# Nanobody design against a bacterial acylphosphatase

Target, bacterial acylphosphatase: MRRSGKGCCFIVKNSTTDALRVIVSGRVQGVAFRYATQEQAARLGLGGWVRNLPDGRVEAFFTGPKQALEEILAWCWSGPRLASVTKVEHEWRTAESAPGGFRITG

Starting nanobody (both chains are numbered sequentially): QVQLQESGGGLVQAGGSLRLSCAGSGRTSDIFMMAWFRQAPGKEREFVSSILLSSGSAVYRDSVKGRFTIARDNAANAVYLQMNSLKPEDTAVYYCAAFDSRENEEYWGQGTQVTVSS

Co-folded model of the target and the binder:
């Protein structure tokens, strides 16, 4: 969303960034998947979050530069050493850029 | 629309090598990643390896690390899977896949059979 500042010398635009939502299936809970995802996201400078789903899958949402999003998508197919990933579903989106890093939310 | 054609499969003895090729045609400019999957009879399709076309960064399933190498040839719109030290457990139909960044679409080839005997 673009924003024009009223009574200001500068036009302030809302920052947007590329985003990527993934759902990871397989033996992906209880194998440090979320912690490994956080480590990878931090190394790539990505924001967002990761959580376990009640059905045994892992869901993550990443924000940042498109090239870094492609890198973490590729990494999700491997996962950490103890994981056995059978499927990665993904969806490209846009999101508002915000400070805050990458968090494990559940 | 992207079309993928695999080649290079066949019958090989355990310990042998094969090189699979996957050539892409059609609208390939938005493809950012290509990958190999495999499916043995009665099993679910499983990931083998992927490569990012922009950087060449590759990912491998743990059971093939050190034996398989994925490579790209962006000028040919192609990827290759060099498979060394093959085991009977590697017997499967190998599928090439391509992932489109713009349309959230996946494209799949028809598959090539790899059979590792003894």
């Amino acid at each position: 969303m673009r924003r024009s500042g009223k009574g200001c010398c500068f036009i302030v635009k809302n920052s947007t960034t590329d985003a990527l939502r993934v759902i990871v299936s397989g033996r992906v809970q209880g194998v440090a998947f979320r912690y490994a995802t956080q480590e990878q996201a931090a190394r790539l400078g990505l924001g967002g979050w990761v959580r376990n789903l009640p059905d045994g899958r892992v869901e993550a949402f990443f924000t940042g530069p498109k090239q870094a999003l492609e890198e973490i998508l590729a990494w999700c197919w491997s996962g950490p050493r103890l994981a056995s990933v059978t499927k990665v579903e993904h969806e490209w989106r846009t999101a508002e850029s915000a400070p805050g890093g990458f968090r494990i939310t559940g | 629309q992207v079309q993928l054609q695999e080649s290079g499969g066949g019958l090989v003895q355990a310990g042998g090598s094969l090189r699979l090729s996957c050539a892409g045609s059609g609208r390939t400019s938005d493809i950012f990643m290509m990958a190999w999957f495999r499916q043995a009879p009665g099993k679910e399709r499983e990931f083998v390896s992927s490569i990012l076309l922009s950087s060449g960064s590759a990912v491998y399933r743990d059971s093939v690390k050190g034996r398989f190498t994925i490579a790209r040839d962006n000028a040919a719109n192609a990827v290759y899977l060099q498979m060394n030290s093959l085991k009977p457990e590697d017997t499967a139909v190998y599928y090439c896949a391509a992932f489109d960044s713009r349309e959230n679409e996946e494209y799949w080839g028809q598959g090539t059979q790899v059979t590792v005997s003894s």

All structures and outcomes here come from computed predictions of the interface, not from measurements.

## Round 1

Q: The binder changes L to V at position 52, S to T at 55 and S to D at 101. In CDR2, L52 rests against target E70, E71 and A74, and S55 grazes E71. In CDR3, S101 grazes target K66, E70 and W92. Is this positive, negative or null for predicted affinity?

A: Positive, most likely. This variant becomes the parent, the design that further changes build on. The pose shifts: V52 only brushes the target, T55 meets target Q67, and D101 hydrogen-bonds to target H90 and W92. Binder M33 gains target W77, and binder E44 forms a salt bridge with target R27. The new polar contacts may outweigh D101's closeness to the like-charged target E70.

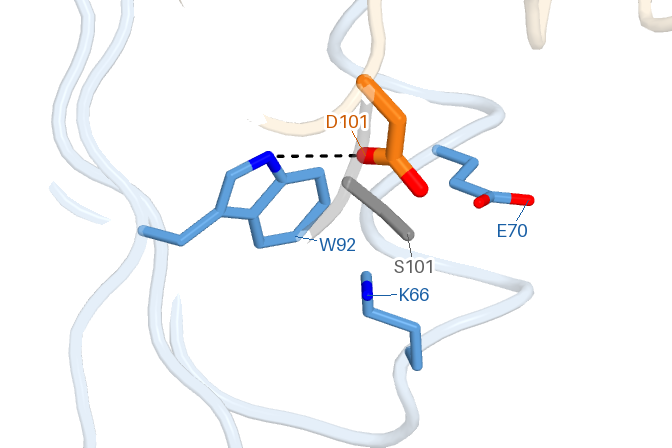
S to D at binder position 101, with the old side chain gray, the new one orange and target K66, E70 and W92 blue. Here and below, any dashes link polar atoms that lie close in one sampled model; the text goes by what most predictions agree on, which may be fewer bonds.

## Round 2

Q: The binder changes F to S at position 32 and D to E at 101. F32, in CDR1, lies against target E70 and L73, while D101 bonds to target H90 and W92. Is this a predicted improvement or regression over the parent?

A: A large regression, with no reliable pose. Serine gives up hydrophobic bulk, and the longer glutamate may overshoot aspartate's partners.

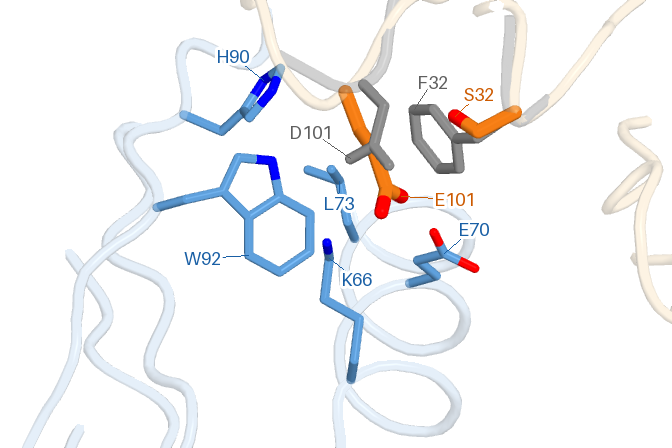
D to E at 101 and F to S at 32, overlaid on the parent's pose near target K66, E70, L73, H90 and W92.

## Round 3

Q: CDR3 changes D to E at position 100 and E to D at 105. D100 skims target H90, and E105 has no lasting target contact. How does predicted affinity respond?

A: It rises, and this variant becomes the parent. Both positions keep their charge and touch the target as little as before, so their contacts do not explain the gain.

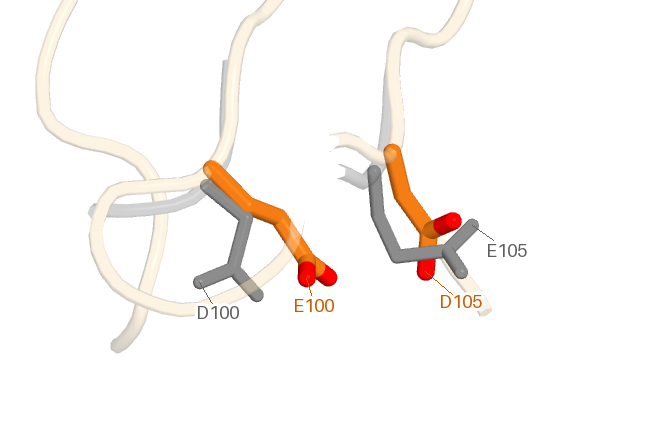
D to E at 100 and E to D at 105, with no target residue close enough to draw.

## Round 4

Q: The binder changes S to A at position 54, F to A at 99 and N to Y at 104. S54 grazes target E70, F99 leans on target W77, and N104 touches target E89 and hydrogen-bonds to H90. What is the predicted consequence for binding?

A: Decline, and a steep one. No dependable pose emerges. Losing the ring against target W77 or the amide that bonds to H90 could each be costly.

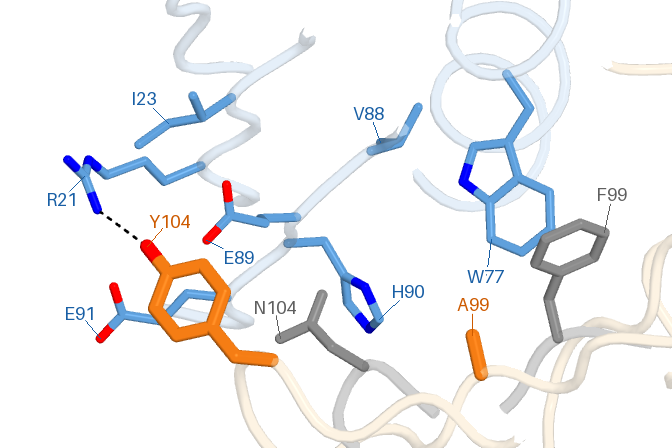
N to Y at 104 and F to A at 99, near target W77, V88, E89 and H90.

## Round 5

Q: The binder changes S to I at position 54, F to Y at 99 and D to W at 101. S54 brushes target E70 and F99 meets W77. D101 bonds to target H90 and W92 and, in this parent, forms a salt bridge with K66. Rate the predicted effect as positive, negative or null.

A: Strongly negative, most likely, and the pose is uncertain. All three side chains grow, so crowding is plausible, and tryptophan cannot supply aspartate's charge.

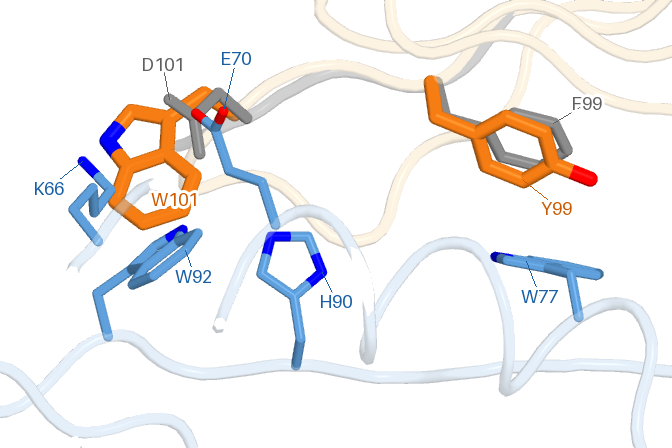
D to W at 101 and F to Y at 99, overlaid on the parent's pose near target K66, E70, W77, H90 and W92.

## Round 6

Q: CDR2 changes V to A at position 52 and S to A at 57. V52 lightly touches target E70 and A74, and S57 sits against target E71. Is predicted binding better or worse than the parent's?

A: Far worse, with no trustworthy pose. Position 52 may need more bulk than alanine offers, though valine's light contacts hardly explain so large a loss.

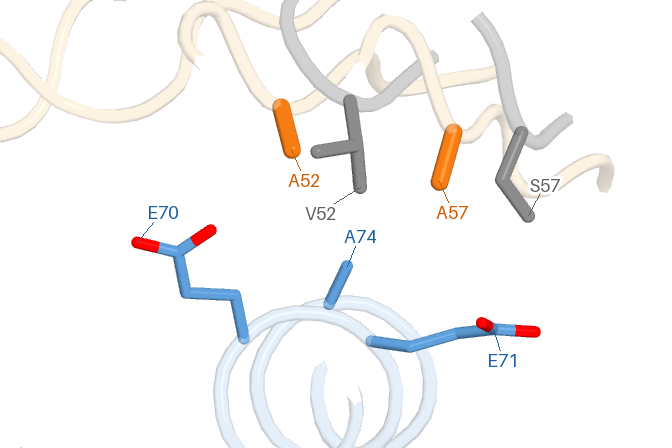
V to A at 52 and S to A at 57, near target E70, E71 and A74.

## Round 7

Q: The binder changes S to E at position 57 and E to L at 100. S57 contacts target E71, and E100 skims target H90. Describe the effect on predicted affinity.

A: It falls sharply, and the pose is unresolved. A glutamate beside target E71 may be repelled, although the leucine could also contribute.

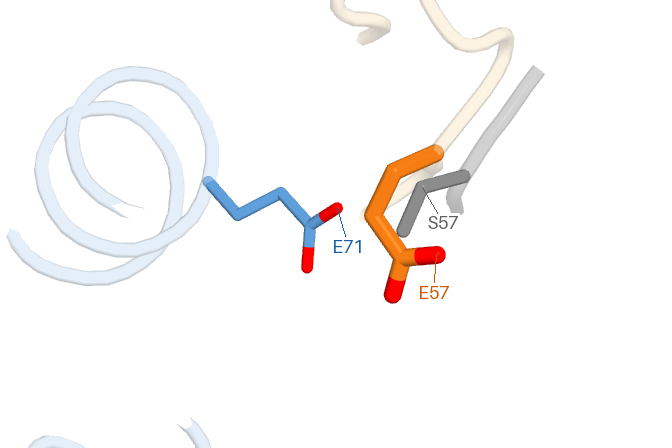
S to E at 57, beside target E71.

## Round 8

Q: The binder changes V to R at position 52 and D to R at 101. V52 grazes target E70 and A74, while D101 engages target K66, H90 and W92. What verdict sums up the predicted effect on binding?

A: Decline. The drop is large and leaves no reliable pose. Arginine might seem suited to the acidic target E70, but it may be too long for either site, and at 101 it would face the positive target K66.

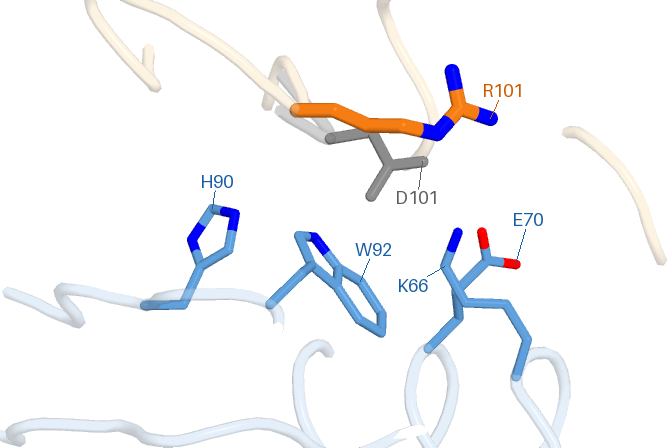
D to R at 101, overlaid on the parent's pose near target K66, E70, H90 and W92.

## Round 9

Q: The binder changes S to D at position 50, F to H at 99 and E to N at 100. S50 brushes target A74, F99 rests on W77, and E100 skims H90. Is the predicted effect positive, negative or null?

A: Strongly negative, most likely, with no settled pose. Placing a charge by target A74 and a more polar ring by W77 may spoil a hydrophobic patch.

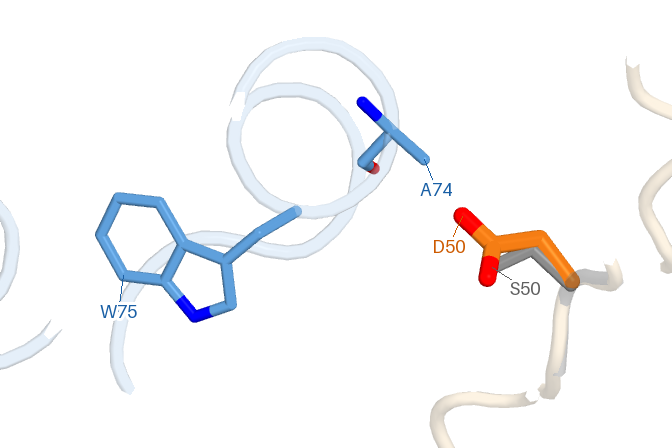
S to D at 50, overlaid on the parent's pose near target A74 and W75.

## Round 10

Q: The binder changes F to Y at position 32, S to A at 57 and N to Q at 104. F32 touches target E70 and L73, S57 touches E71, and N104 touches E89 and bonds to H90. Does predicted binding improve or regress?

A: It improves, making this the parent. Y32 lies against target L73 and H90, A57 keeps E71, and Q104 still bonds to the H90 backbone. Binder V59 gains target W75, and binder D101 adds a bond to H90 and no longer sits close to E70, perhaps easing repulsion. Since A57 is tolerated here, round 6 more likely suffered from A52.

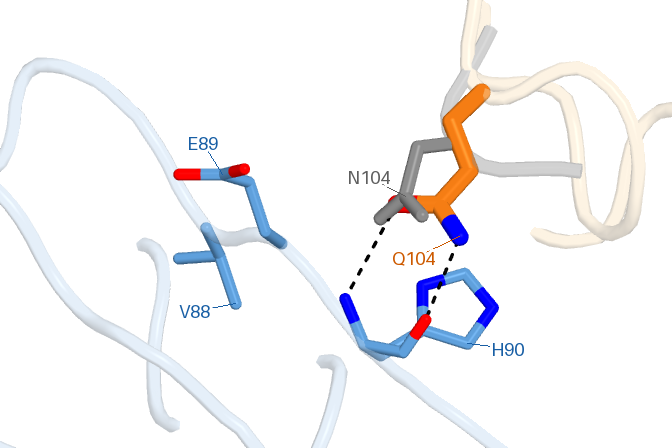
N to Q at 104, near target V88, E89 and H90.

## Round 11

Q: The binder changes V to N at position 52 and F to M at 99. V52 now rests against target E70, and F99 against W77. What happens to predicted affinity?

A: It falls. N52 hydrogen-bonds to the target E70 backbone and M99 still meets W77, but binder E44 loses a bond to target S84. Flexible methionine may match tryptophan less well than a flat ring does, or position 52 may prefer a nonpolar residue.

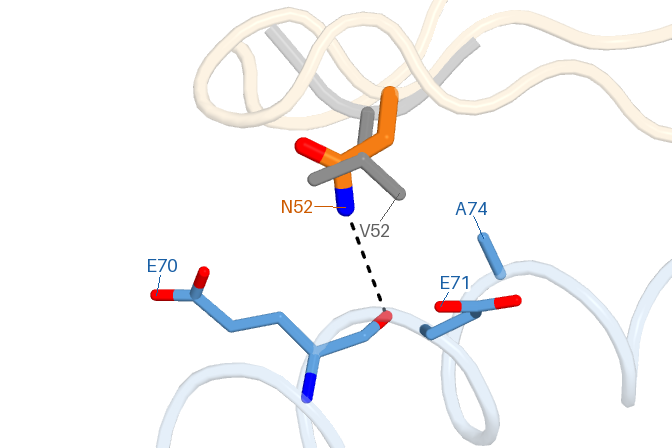
V to N at 52, near target E70, E71 and A74.

## Round 12

Q: CDR3 changes D to S at position 101 and E to W at 106. D101 bonds to target H90 and W92, and E106 forms a salt bridge with target K87. Give the predicted consequence for binding.

A: Decline, by a wide margin. The binder takes a different pose, with S101 on target Y35 and W106 on target V31 and L82. Removing both acids may release CDR3 from the strand it held.

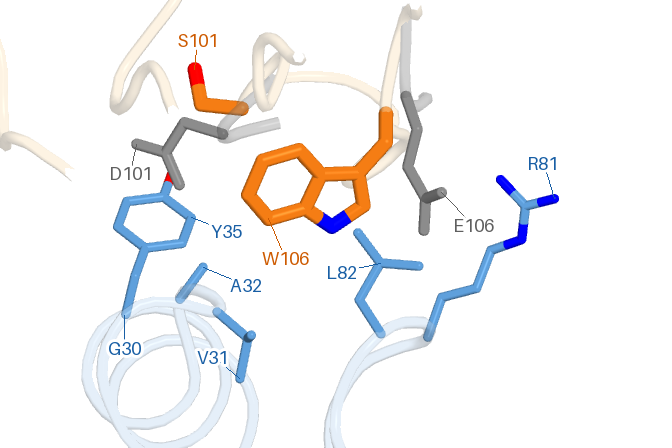
E to W at 106 and D to S at 101, with the parent overlaid on the new pose near target V31, Y35 and L82.

## Round 13

Q: The binder changes Y to S at position 32 and E to F at 106. Y32 lies against target L73 and H90, and E106 pairs with target K87. Rate this as positive, negative or null for predicted affinity.

A: Strongly negative, most likely, and no credible pose appears. As in round 2, serine probably leaves target L73 uncovered, and phenylalanine cannot form a salt bridge.

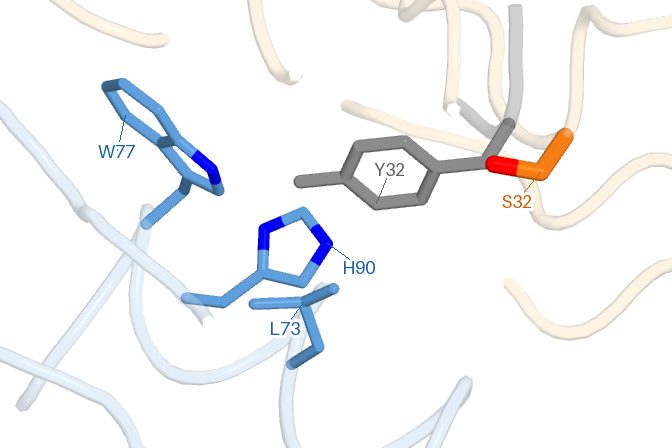
Y to S at 32, near target L73, W77 and H90.

## Round 14

Q: The binder changes Y to L at position 32 and V to L at 52. Y32 contacts target L73 and H90, and V52 contacts target E70. Is this a predicted improvement or regression?

A: Neither; it performs on par, and the parent stays. L32 meets target E70 and L73, while L52 reaches E70, E71 and A74. Both sites seem to accept other sizable hydrophobic residues, though opposing effects could cancel.

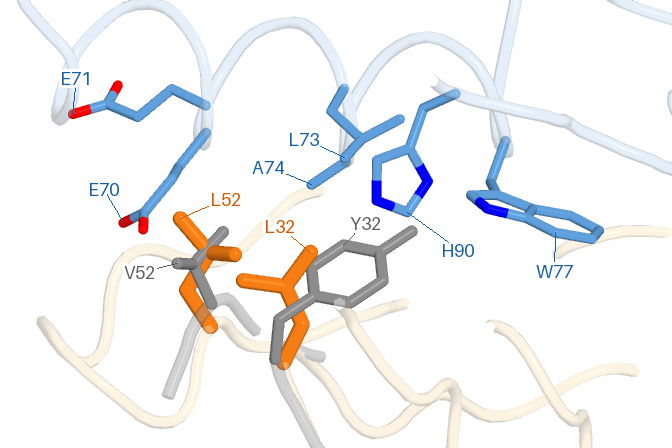
V to L at 52 and Y to L at 32, near target E70, E71, L73, A74, W77 and H90.

## Round 15

Q: The binder changes M to L at position 33 and T to L at 55. M33, in CDR1, rests on target A74 and W77, and T55 on target Q67. Describe the effect on predicted affinity.

A: It rises sharply, and this variant becomes the parent. L33 keeps both partners, and L55 spans target Q67 and E70. A closer hydrophobic fit along the helix may outweigh the contacts lost by binder E44, V52 and E106 with target S84, E70 and K87, respectively. Neither leucine can be credited alone.

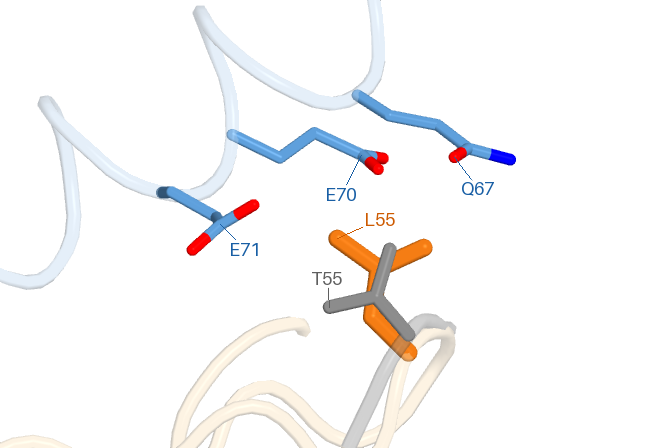
T to L at 55, near target Q67, E70 and E71.

## Round 16

Q: CDR3 changes Q to T at position 104 and E to F at 106. Q104 bonds to the target H90 backbone, and E106 now lies against target W77. How does predicted binding fare?

A: Decline, and a large one, with no dependable pose. Threonine may be too short to reach target H90, and a ring at 106 may fit poorly.

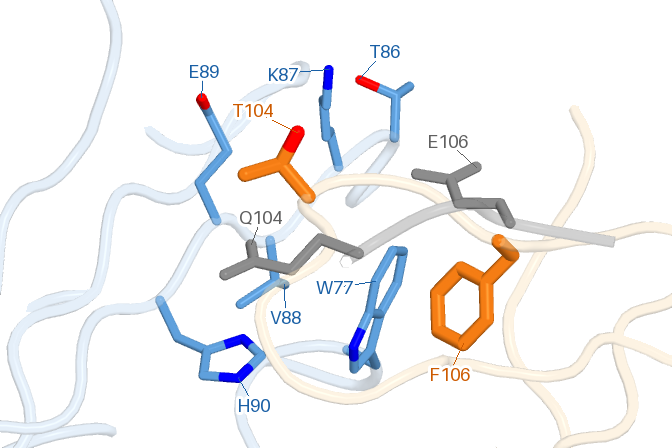
E to F at 106 and Q to T at 104, overlaid on the parent's pose near target W77, K87 and H90.

## What this target wants

The best design comes from round 15 and carries the changes of rounds 1, 3, 10 and 15. It has a confidently modelled interface and is predicted to bind far better than the start.

Final nanobody: QVQLQESGGGLVQAGGSLRLSCAGSGRTSDIYLMAWFRQAPGKEREFVSSIVLSLGAAVYRDSVKGRFTIARDNAANAVYLQMNSLKPEDTAVYYCAAFEDREQDEYWGQGTQVTVSS

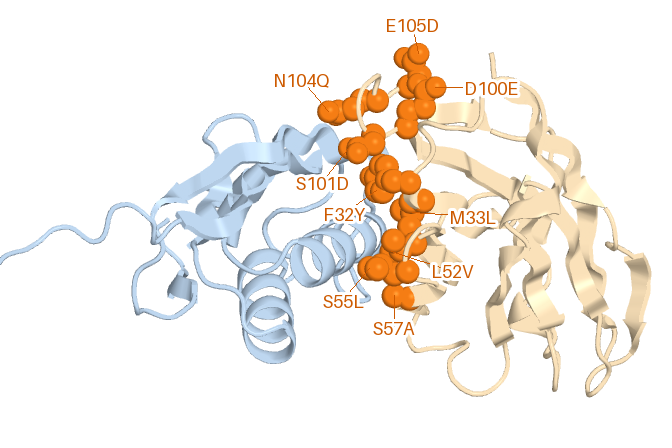
The final complex, with the target pale blue, the binder pale orange and side chains that differ from the start as orange spheres.

Every round combines changes, so preferences at single positions are inferences.

Along the target helix from Q67 to S78, the predictions favor hydrophobic cover. Binder L33, F47 and F99 gather around target W77, and binder L55, A57 and V59 meet target Q67, E71 and W75. Binder position 32 suits F, Y or L against target L73, position 52 suits V or L, and position 57 suits a small, uncharged residue.

Along the target strand at H90 and W92, they favor hydrogen bonding from binder D101 and an amide, Q or N, at 104. Binder S54 adds a hydrogen bond to target E70, and framework E44 a salt bridge with target R27.

The predictions argue against serine at binder position 32, new acids at 50 or 57, alanine or polar residues at 52, and aromatic rings at 106. They also favor keeping F99, D101 and an acid at 100, since every variant that gives one up fares worse.